Mutating a minibinder against a transthyretin/hydroxyisourate hydrolase domain

The target is a transthyretin/hydroxyisourate hydrolase domain-containing protein from Streptosporangiaceae.

Target sequence: MGIAIQALDGVYGRPAAGVRTRVERMKADRWGDGLQGETDRNGGVLTWRAVEFDAGLYRIVLETDSYFAGLGHYAAYPEVTVVFRIQRPSDTYSLQITLSPYSHSASFSSVE

Starting minibinder sequence: NELEKFKKEIEELFEKLKKKGKDPKLIDEIKKKADEYAKGSKQIKKLAKIVKNIIKLVKEEDDIDIEEVLKEIINAFEQLSQ

Folding the sequences together gives this model.
């Protein structure tokens, strides 16, 4: 169960620590019922690994503007959003995101 | 209130865990404390489940930073008590 996020800094080739982020669930055509976090030294949010997320449509938003501004970079993306589905609440979900000022990439997986 | 009592007891146990490391007796004590509170209100049951899941991660993973665990526990209590 849970979501294991790993944010990587594509400029310096290391975990992107200190990125404000949130996970939200789609309800009644609106995003709500979210958890807020900040990426730790490994680029993850530990408590999201400890929560069982109901089946549904979700988004994770990373607030990249403040992160890159703090490193002296202008970022083309003020935030990065990844939308995904959770089908089985008991599965372990992983999201790896590499962040750069003018690009990003994400991969999403699940394990029973 | 019961929520503040739970929060304080868990914080004290994780502070001990931070100082002593992965002491099996402390890990078991944290799990037992969460089980005691799992009989409480729906809000307290949810927090108790999170505490149990976190202590399971602490037990199973060699490279977990216990200081970050304590920070995340406090954040969970703040976010989920509102």
């Amino acid at each position: 169960m849970g979501i294991a996020i790993q944010a990587l800094d594509g400029v310096y080739g290391r975990p992107a620590a200190g990125v404000r982020t949130r996970v939200e669930r789609m309800k009644a055509d609106r995003w709500g019922d979210g958890l807020q976090g900040e990426t730790d030294r490994n680029g993850g949010v530990l408590t999201w690994r400890a929560v069982e997320f109901d089946a549904g449509l979700y988004r994770i938003v990373l607030e990249t503007d403040s992160y890159f501004a703090g490193l002296g970079h202008y970022a083309a993306y003020p935030e990065v959003t990844v939308v995904f589905r959770i089908q089985r609440p008991s599965d372990t979900y992983s999201l790896q995101i590499t962040l750069s000022p003018y690009s990003h990439s994400a991969s999403f997986s699940s394990v029973e | 209130n019961e929520l503040e009592k739970f929060k304080k007891e868990i914080e004290e146990l994780f502070e001990k865990l931070k100082k002593k490391g992965k002491d099996p007796k402390l890990i078991d004590e944290i799990k037992k404390k969460a089980d005691e509170y799992a009989k409480g209100s729906k809000q307290i049951k949810k927090l108790a489940k999170i505490v149990k899941n976190i202590i399971k991660l602490v037990k199973e993973e060699d490279d977990i930073d216990i200081e970050e665990v304590l920070k995340e526990i406090i954040n969970a209590f703040e976010q989920l008590s509102q």

Every structure and outcome here is a computer prediction, and none is measured in a laboratory.

1. The first candidate carries I54V, and predicted affinity stays about the same. In the binder's third helix, Ile54 rests against target Ala50. Valine, one carbon smaller, only grazes Leu46, Thr47 and Ala50, while binder Leu57 and Glu72 pick up packing on target Leu46 and Val45, respectively. These contacts may offset the looser fit. The starting design remains the best so far.

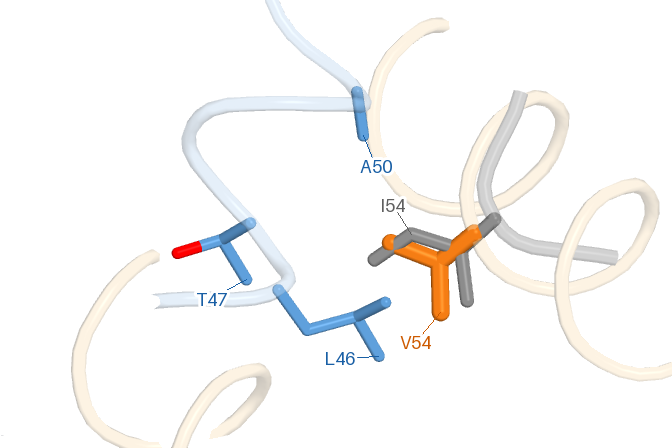
I54V beside target Leu46, Thr47 and Ala50, with the old side chain in gray, the new one in orange and target residues in blue. Throughout, dashed lines are the polar contacts of just the one model drawn; the text counts only contacts that most of the models share.

2. E4L makes no appreciable difference to predicted affinity. The mutation replaces a charged side chain with a hydrophobic one in the binder's first helix, but neither has a lasting contact with the target. Leucine apparently has no target surface to bury itself against here, and Glu4 stays.

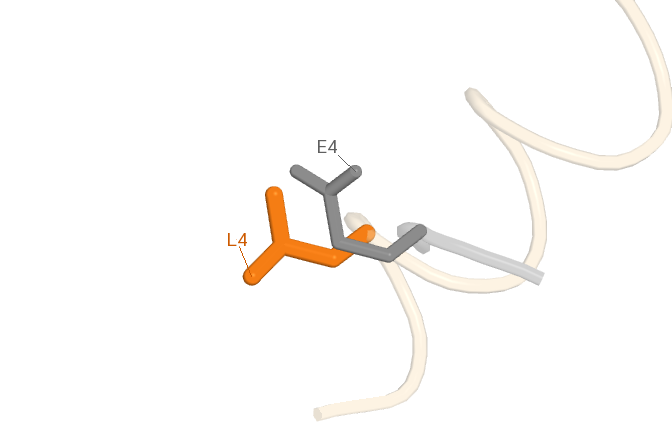
E4L, with no target residue near enough to be drawn.

3. With D28N, predicted affinity is essentially unchanged. Position 28 lies in the binder's second helix, and neither aspartate nor its neutral counterpart, asparagine, engages the target from there. Removing a charge that has no partner across the interface seems to matter little, and the mutation is dropped.

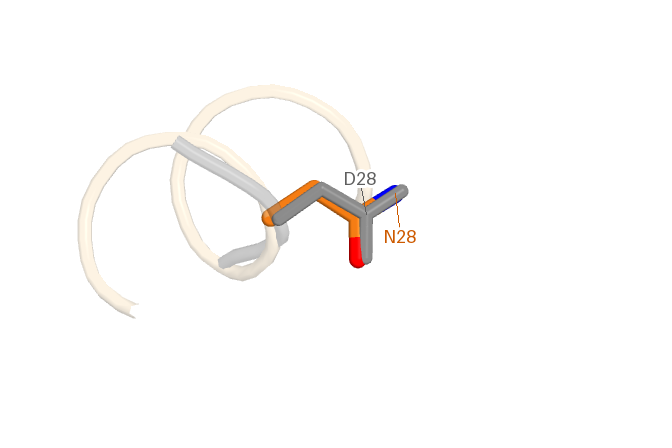
D28N, with no target residue within drawing range.

4. Next comes L80I, which leaves predicted affinity where it was. Near the end of the binder's fourth helix, Leu80 brushes Leu35 on a target strand. Isoleucine is the same size but branches closer to the backbone, and it loses even that touch. So faint a contact probably contributes little. Leu80 is retained.

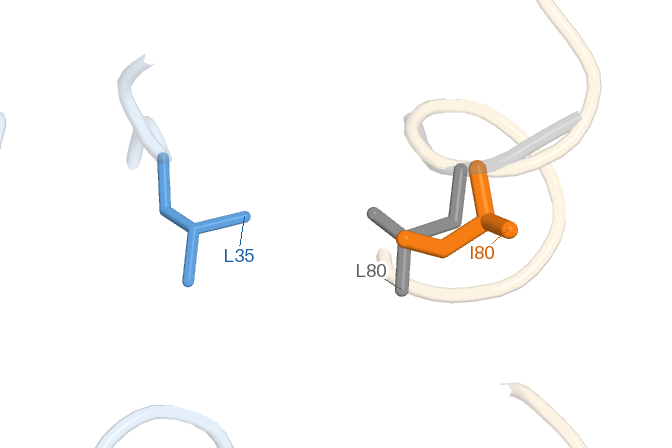
L80I next to target Leu35.

5. V69W brings a large decrease in predicted affinity. Val69, in the binder's fourth helix, packs against target Leu46, a snug pairing of two aliphatic side chains. With tryptophan there, the binder can no longer be placed on the target with confidence, so there are no reliable new contacts to compare. The likely explanation is that the double ring is too big for the space valine fills. The mutation is discarded.

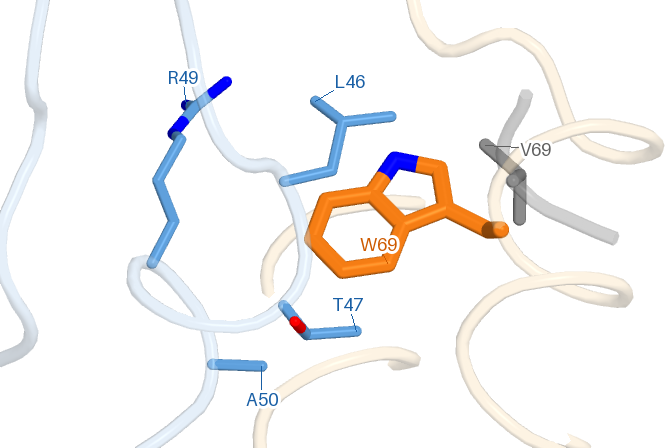
V69W with target Leu46, Thr47, Arg49 and Ala50.

6. Predicted affinity holds steady with D65N. Asp65, in the loop before the binder's fourth helix, forms a salt bridge with target Arg41. Asparagine keeps the shape but lacks the charge, and makes only slight contact with the arginine. The bridge seems dispensable, as ion pairs between loops often are when water can solvate both partners. The starting design is still the best so far.

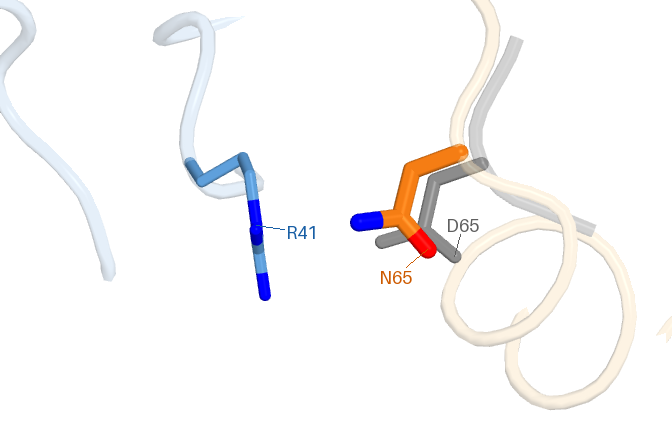
D65N near target Arg41.

7. The candidate with N53D shows a sharp decrease in predicted affinity. From the binder's third helix, Asn53 packs against target Met1 and Ala50 and hydrogen-bonds to the Ala50 backbone. The aspartate version has no dependable binding pose, so the cause must be inferred. An asparagine amide can donate a hydrogen bond to a backbone carbonyl, whereas a charged aspartate cannot, and its charge may also be unwelcome near target Glu52. Asn53 stays.

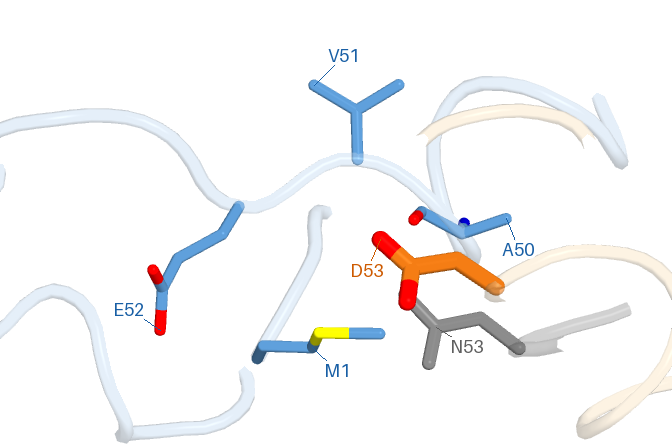
N53D among target Met1, Ala50, Val51 and Glu52.

8. A76L increases predicted affinity. Ala76, in the binder's fourth helix, hardly reaches target Thr47, but the longer leucine packs against it. Elsewhere, binder Ile64 comes to rest on target Leu46, and binder Glu72 gains a hydrogen bond to the Leu46 backbone, though it also sits close to the like charge of target Asp40. Filling a gap with nonpolar bulk plausibly seats the binder better along the target helix. This candidate becomes the best design so far.

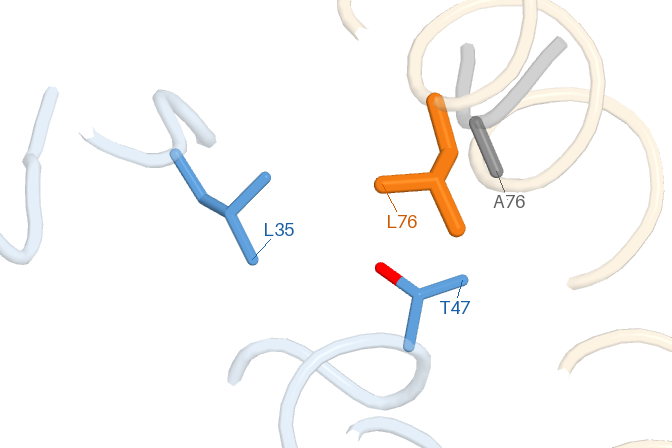
A76L with target Leu35 and Thr47.

9. Adding S41T to the Leu76 design has no clear effect on predicted affinity. Position 41 is in a binder loop, and neither serine nor threonine holds a contact with the target. Some contacts appear farther away: binder Asn75 hydrogen-bonds to the backbone of target Gln36, and binder Leu76 and Leu80 pack on target Leu35. They bring no net benefit, and the mutation is not carried forward.

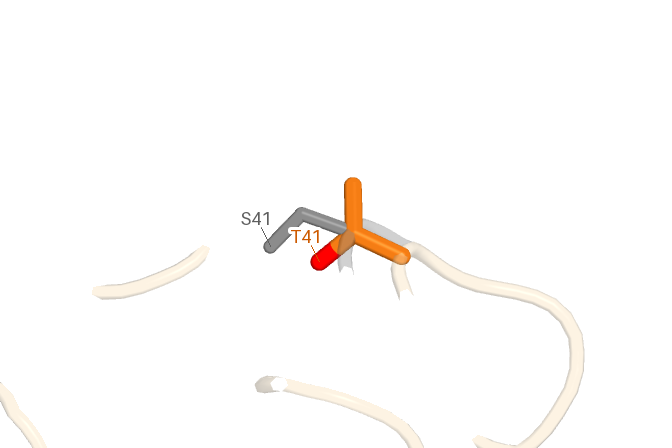
S41T, with no target residue close enough to show.

10. E72Q yields about the same predicted affinity as the best design so far. Glu72, in the binder's fourth helix, packs on target Leu46 and Thr47 and hydrogen-bonds to both backbones and to the Thr47 side chain. Glutamine keeps these interactions, adds packing on target Val45 and removes the negative charge near target Asp40. That repulsion evidently costs little, and the hydrogen bonds that both residues make may count for more. Glu72 is kept.

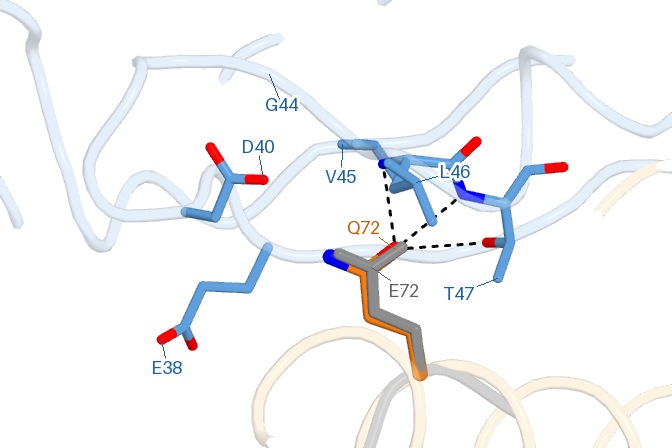
E72Q with target Glu38, Asp40, Gly44, Val45, Leu46 and Thr47.

11. Under Q79L, predicted affinity decreases steeply. Gln79, late in the binder's fourth helix, lies against target Gln36 and hydrogen-bonds to its backbone. Leucine has no polar group to make that bond and packs on target Leu35 instead, while binder Leu76 loses its packing on target Thr47. The glutamine probably fixes this end of the helix in position, which a new hydrophobic contact fails to do. The mutation is rejected.

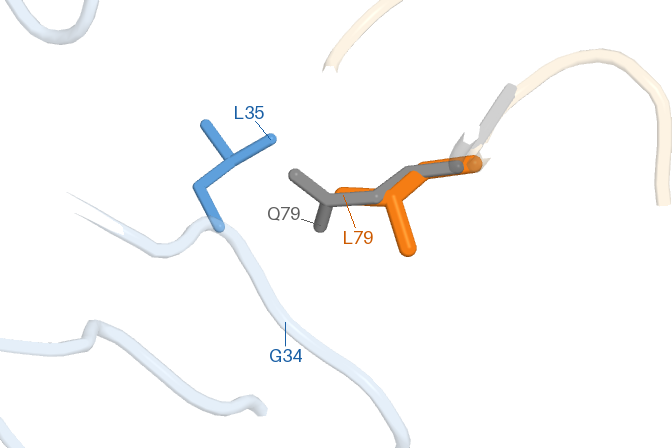
Q79L with target Gly34 and Leu35, the old binder laid onto the new pose.

12. The mutation L80F produces an increase in predicted affinity. Like the leucine it replaces near the end of the binder's fourth helix, phenylalanine only skims target Leu35, so the contacts do not explain the gain. A larger, flat ring might cover this edge or steady the helix in a way that leucine and isoleucine do not, but that is conjecture. The best design so far now carries A76L and L80F.

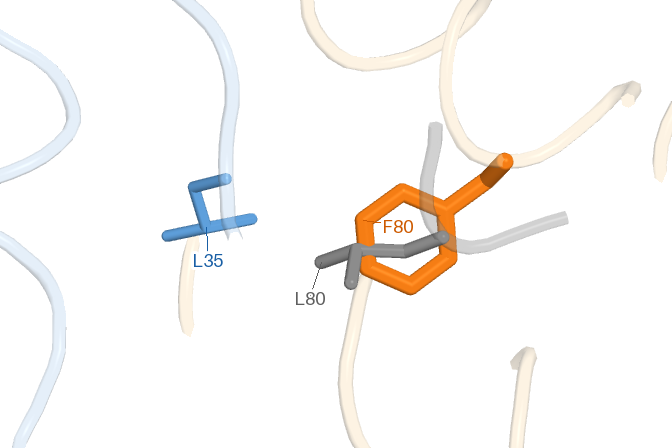
L80F next to target Leu35.

13. L57F neither increases nor decreases predicted affinity noticeably. Leu57, in the binder's third helix, packs along target Arg49, whose side chain has a nonpolar stem. Phenylalanine keeps that contact and extends to target Leu46 and Ala50. There is room for a ring here, but touching more residues does not necessarily improve the fit. Leu57 remains.

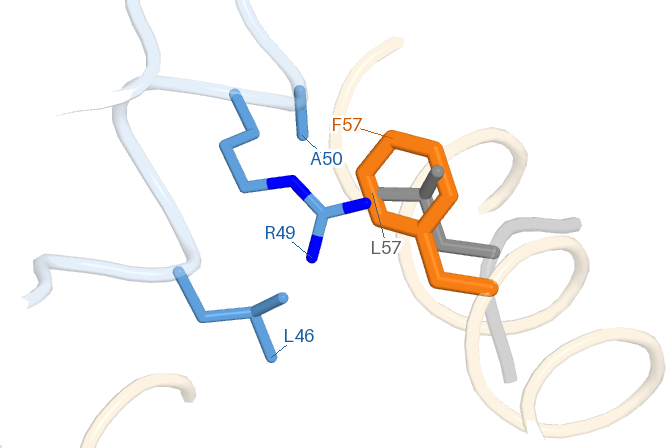
L57F with target Leu46, Arg49 and Ala50.

14. For N53W, the result is a marked decrease in predicted affinity. Tryptophan still packs on target Met1 and Ala50 and also reaches Arg49, but the hydrogen bond from binder Asn53 to the Ala50 backbone is gone. The neighbors rearrange too: binder Ile54 and Leu57 trade their packing on target Ala50 and Arg49 for Leu46, binder Ile50 meets Ala50, and the salt bridge from binder Glu61 to Arg49 breaks. As with aspartate, losing the well-placed amide is a likely cause, here compounded by bulk. Asn53 is retained.

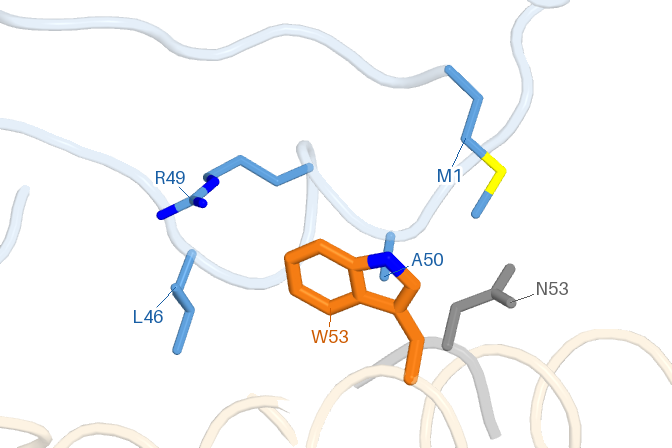
N53W with target Met1, Leu46, Arg49 and Ala50.

15. Predicted affinity decreases greatly with I50A. Ile50, in the binder's third helix, packs against target Val51, whereas alanine makes only glancing contact with Ala50 and Val51. Binder Leu76 now packs on Val51, binder Gln79 gains packing on target Leu35, and binder Glu72 loses its contact with target Val45. Removing three carbons probably leaves a hydrophobic hollow that these adjustments cannot make good. The best design so far keeps Ile50.

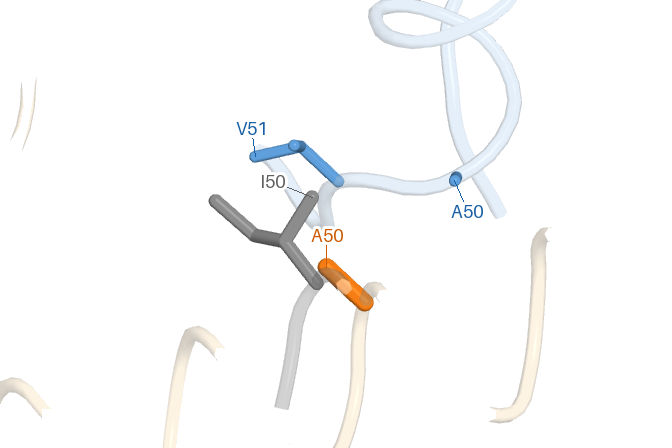
I50A with target Ala50 and Val51.

16. With I73L, predicted affinity increases. Ile73, in the binder's fourth helix, has no persistent target contact, and leucine only just touches target Thr47. However, Ile54 on the binder's neighboring helix now packs on Thr47 as well. The benefit may therefore be indirect: leucine generally suits a helix better than isoleucine, and its different branching could adjust how the two helices present their side chains. I73L joins A76L and L80F in the best design so far.

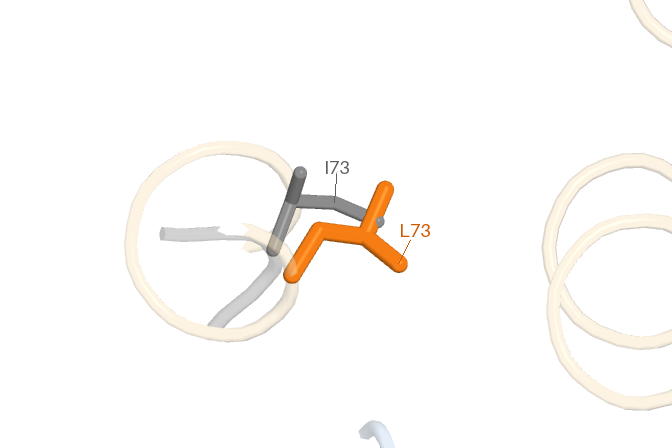
I73L, with no target residue near enough to be drawn.

17. N53D is tried again, now on the design with three mutations, and predicted affinity decreases by a wide margin. This time there is a pose to inspect. Binder Asp53 preserves the packing on target Met1 and Ala50 but not the hydrogen bond to the Ala50 backbone, and binder Lys49 loses its salt bridge with target Glu52. New packing of binder Ile50 on target Ala50, and of binder Ile54 on target Leu46, does not compensate. This supports the inference that the site needs asparagine's hydrogen bond as well as its shape. The mutation is discarded.

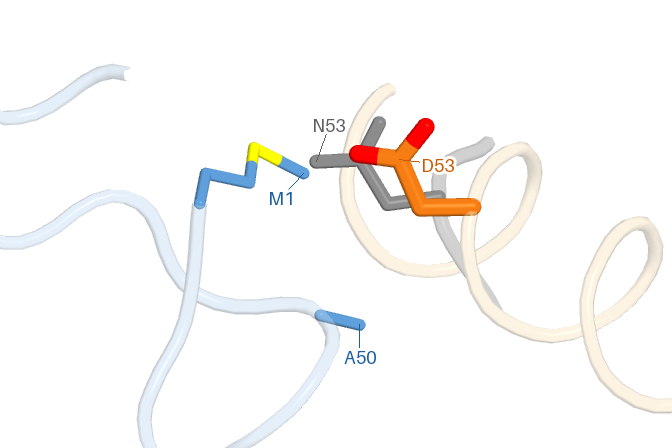
N53D with target Met1 and Ala50.

18. D65S leaves predicted affinity much as it is. The small, neutral serine in this binder loop gives up the salt bridge from Asp65 to target Arg41 and retains only a marginal touch. Two uncharged replacements have now been tolerated here, suggesting that the ion pair adds little. Asp65 stays, since serine offers no advantage.

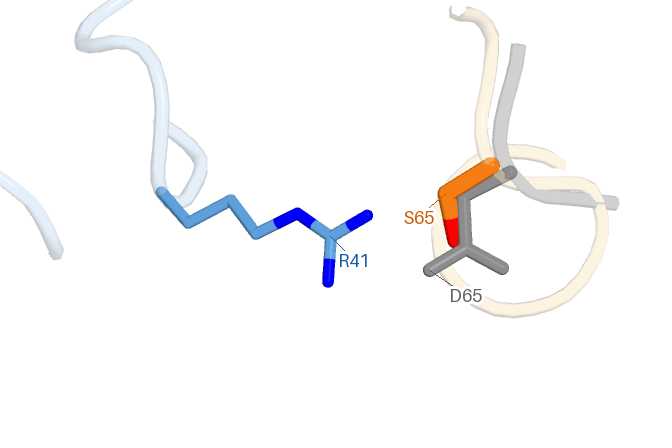
D65S near target Arg41.

The best design overall is candidate 16, which carries I73L, A76L and L80F. Its predicted affinity is far higher than that of the starting design, and its interface is modelled with confidence.

Final sequence: NELEKFKKEIEELFEKLKKKGKDPKLIDEIKKKADEYAKGSKQIKKLAKIVKNIIKLVKEEDDIDIEEVLKELINLFEQFSQ

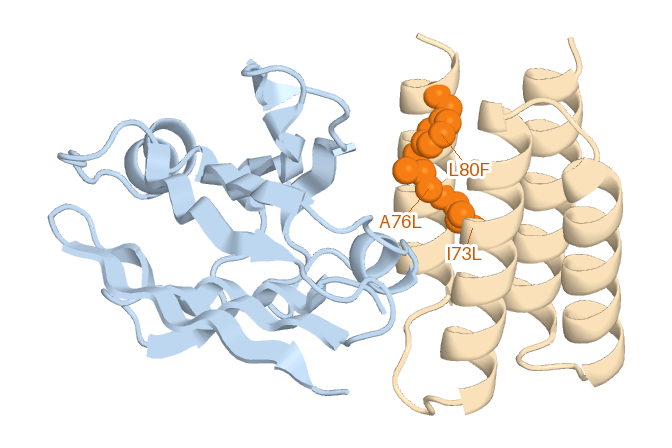
The whole final complex, with the target in pale blue, the binder in pale orange and the side chains that differ from the start as orange spheres.

For this target, the predictions favor a binder whose third and fourth helices cover the stretch from target Val45 to Glu52, with closely fitted hydrophobic side chains and precisely placed hydrogen bonds. Four binder positions stand out. Position 50 wants the nonpolar bulk of isoleucine against target Val51, and position 69 a compact residue such as valine against target Leu46. Asn53 and Gln79 supply neutral amides that bond to the backbones of target Ala50 and Gln36, respectively.

Around these, the predictions allow more freedom. Binder position 72 bonds to target Leu46 and Thr47 as either glutamate or glutamine, position 54 accepts isoleucine or valine, and position 57 accepts leucine or phenylalanine. Binder Lys49 and Glu61 pair with target Glu52 and Arg49, though neither is tested directly, while the bridge from binder Asp65 to target Arg41 appears optional. Leu73, Leu76 and Phe80 are all favored along the binder's fourth helix. None is among the firm target contacts of the final model, so they may work partly by positioning their neighbors.

The predictions argue against shrinking binder Ile50 to alanine, crowding position 69 with tryptophan, and exchanging the amides at 53 and 79 for side chains that lose the backbone hydrogen bonds, even when those add packing. The mutations at binder positions 4, 28 and 41, which make no steady target contact, offer no predicted gain.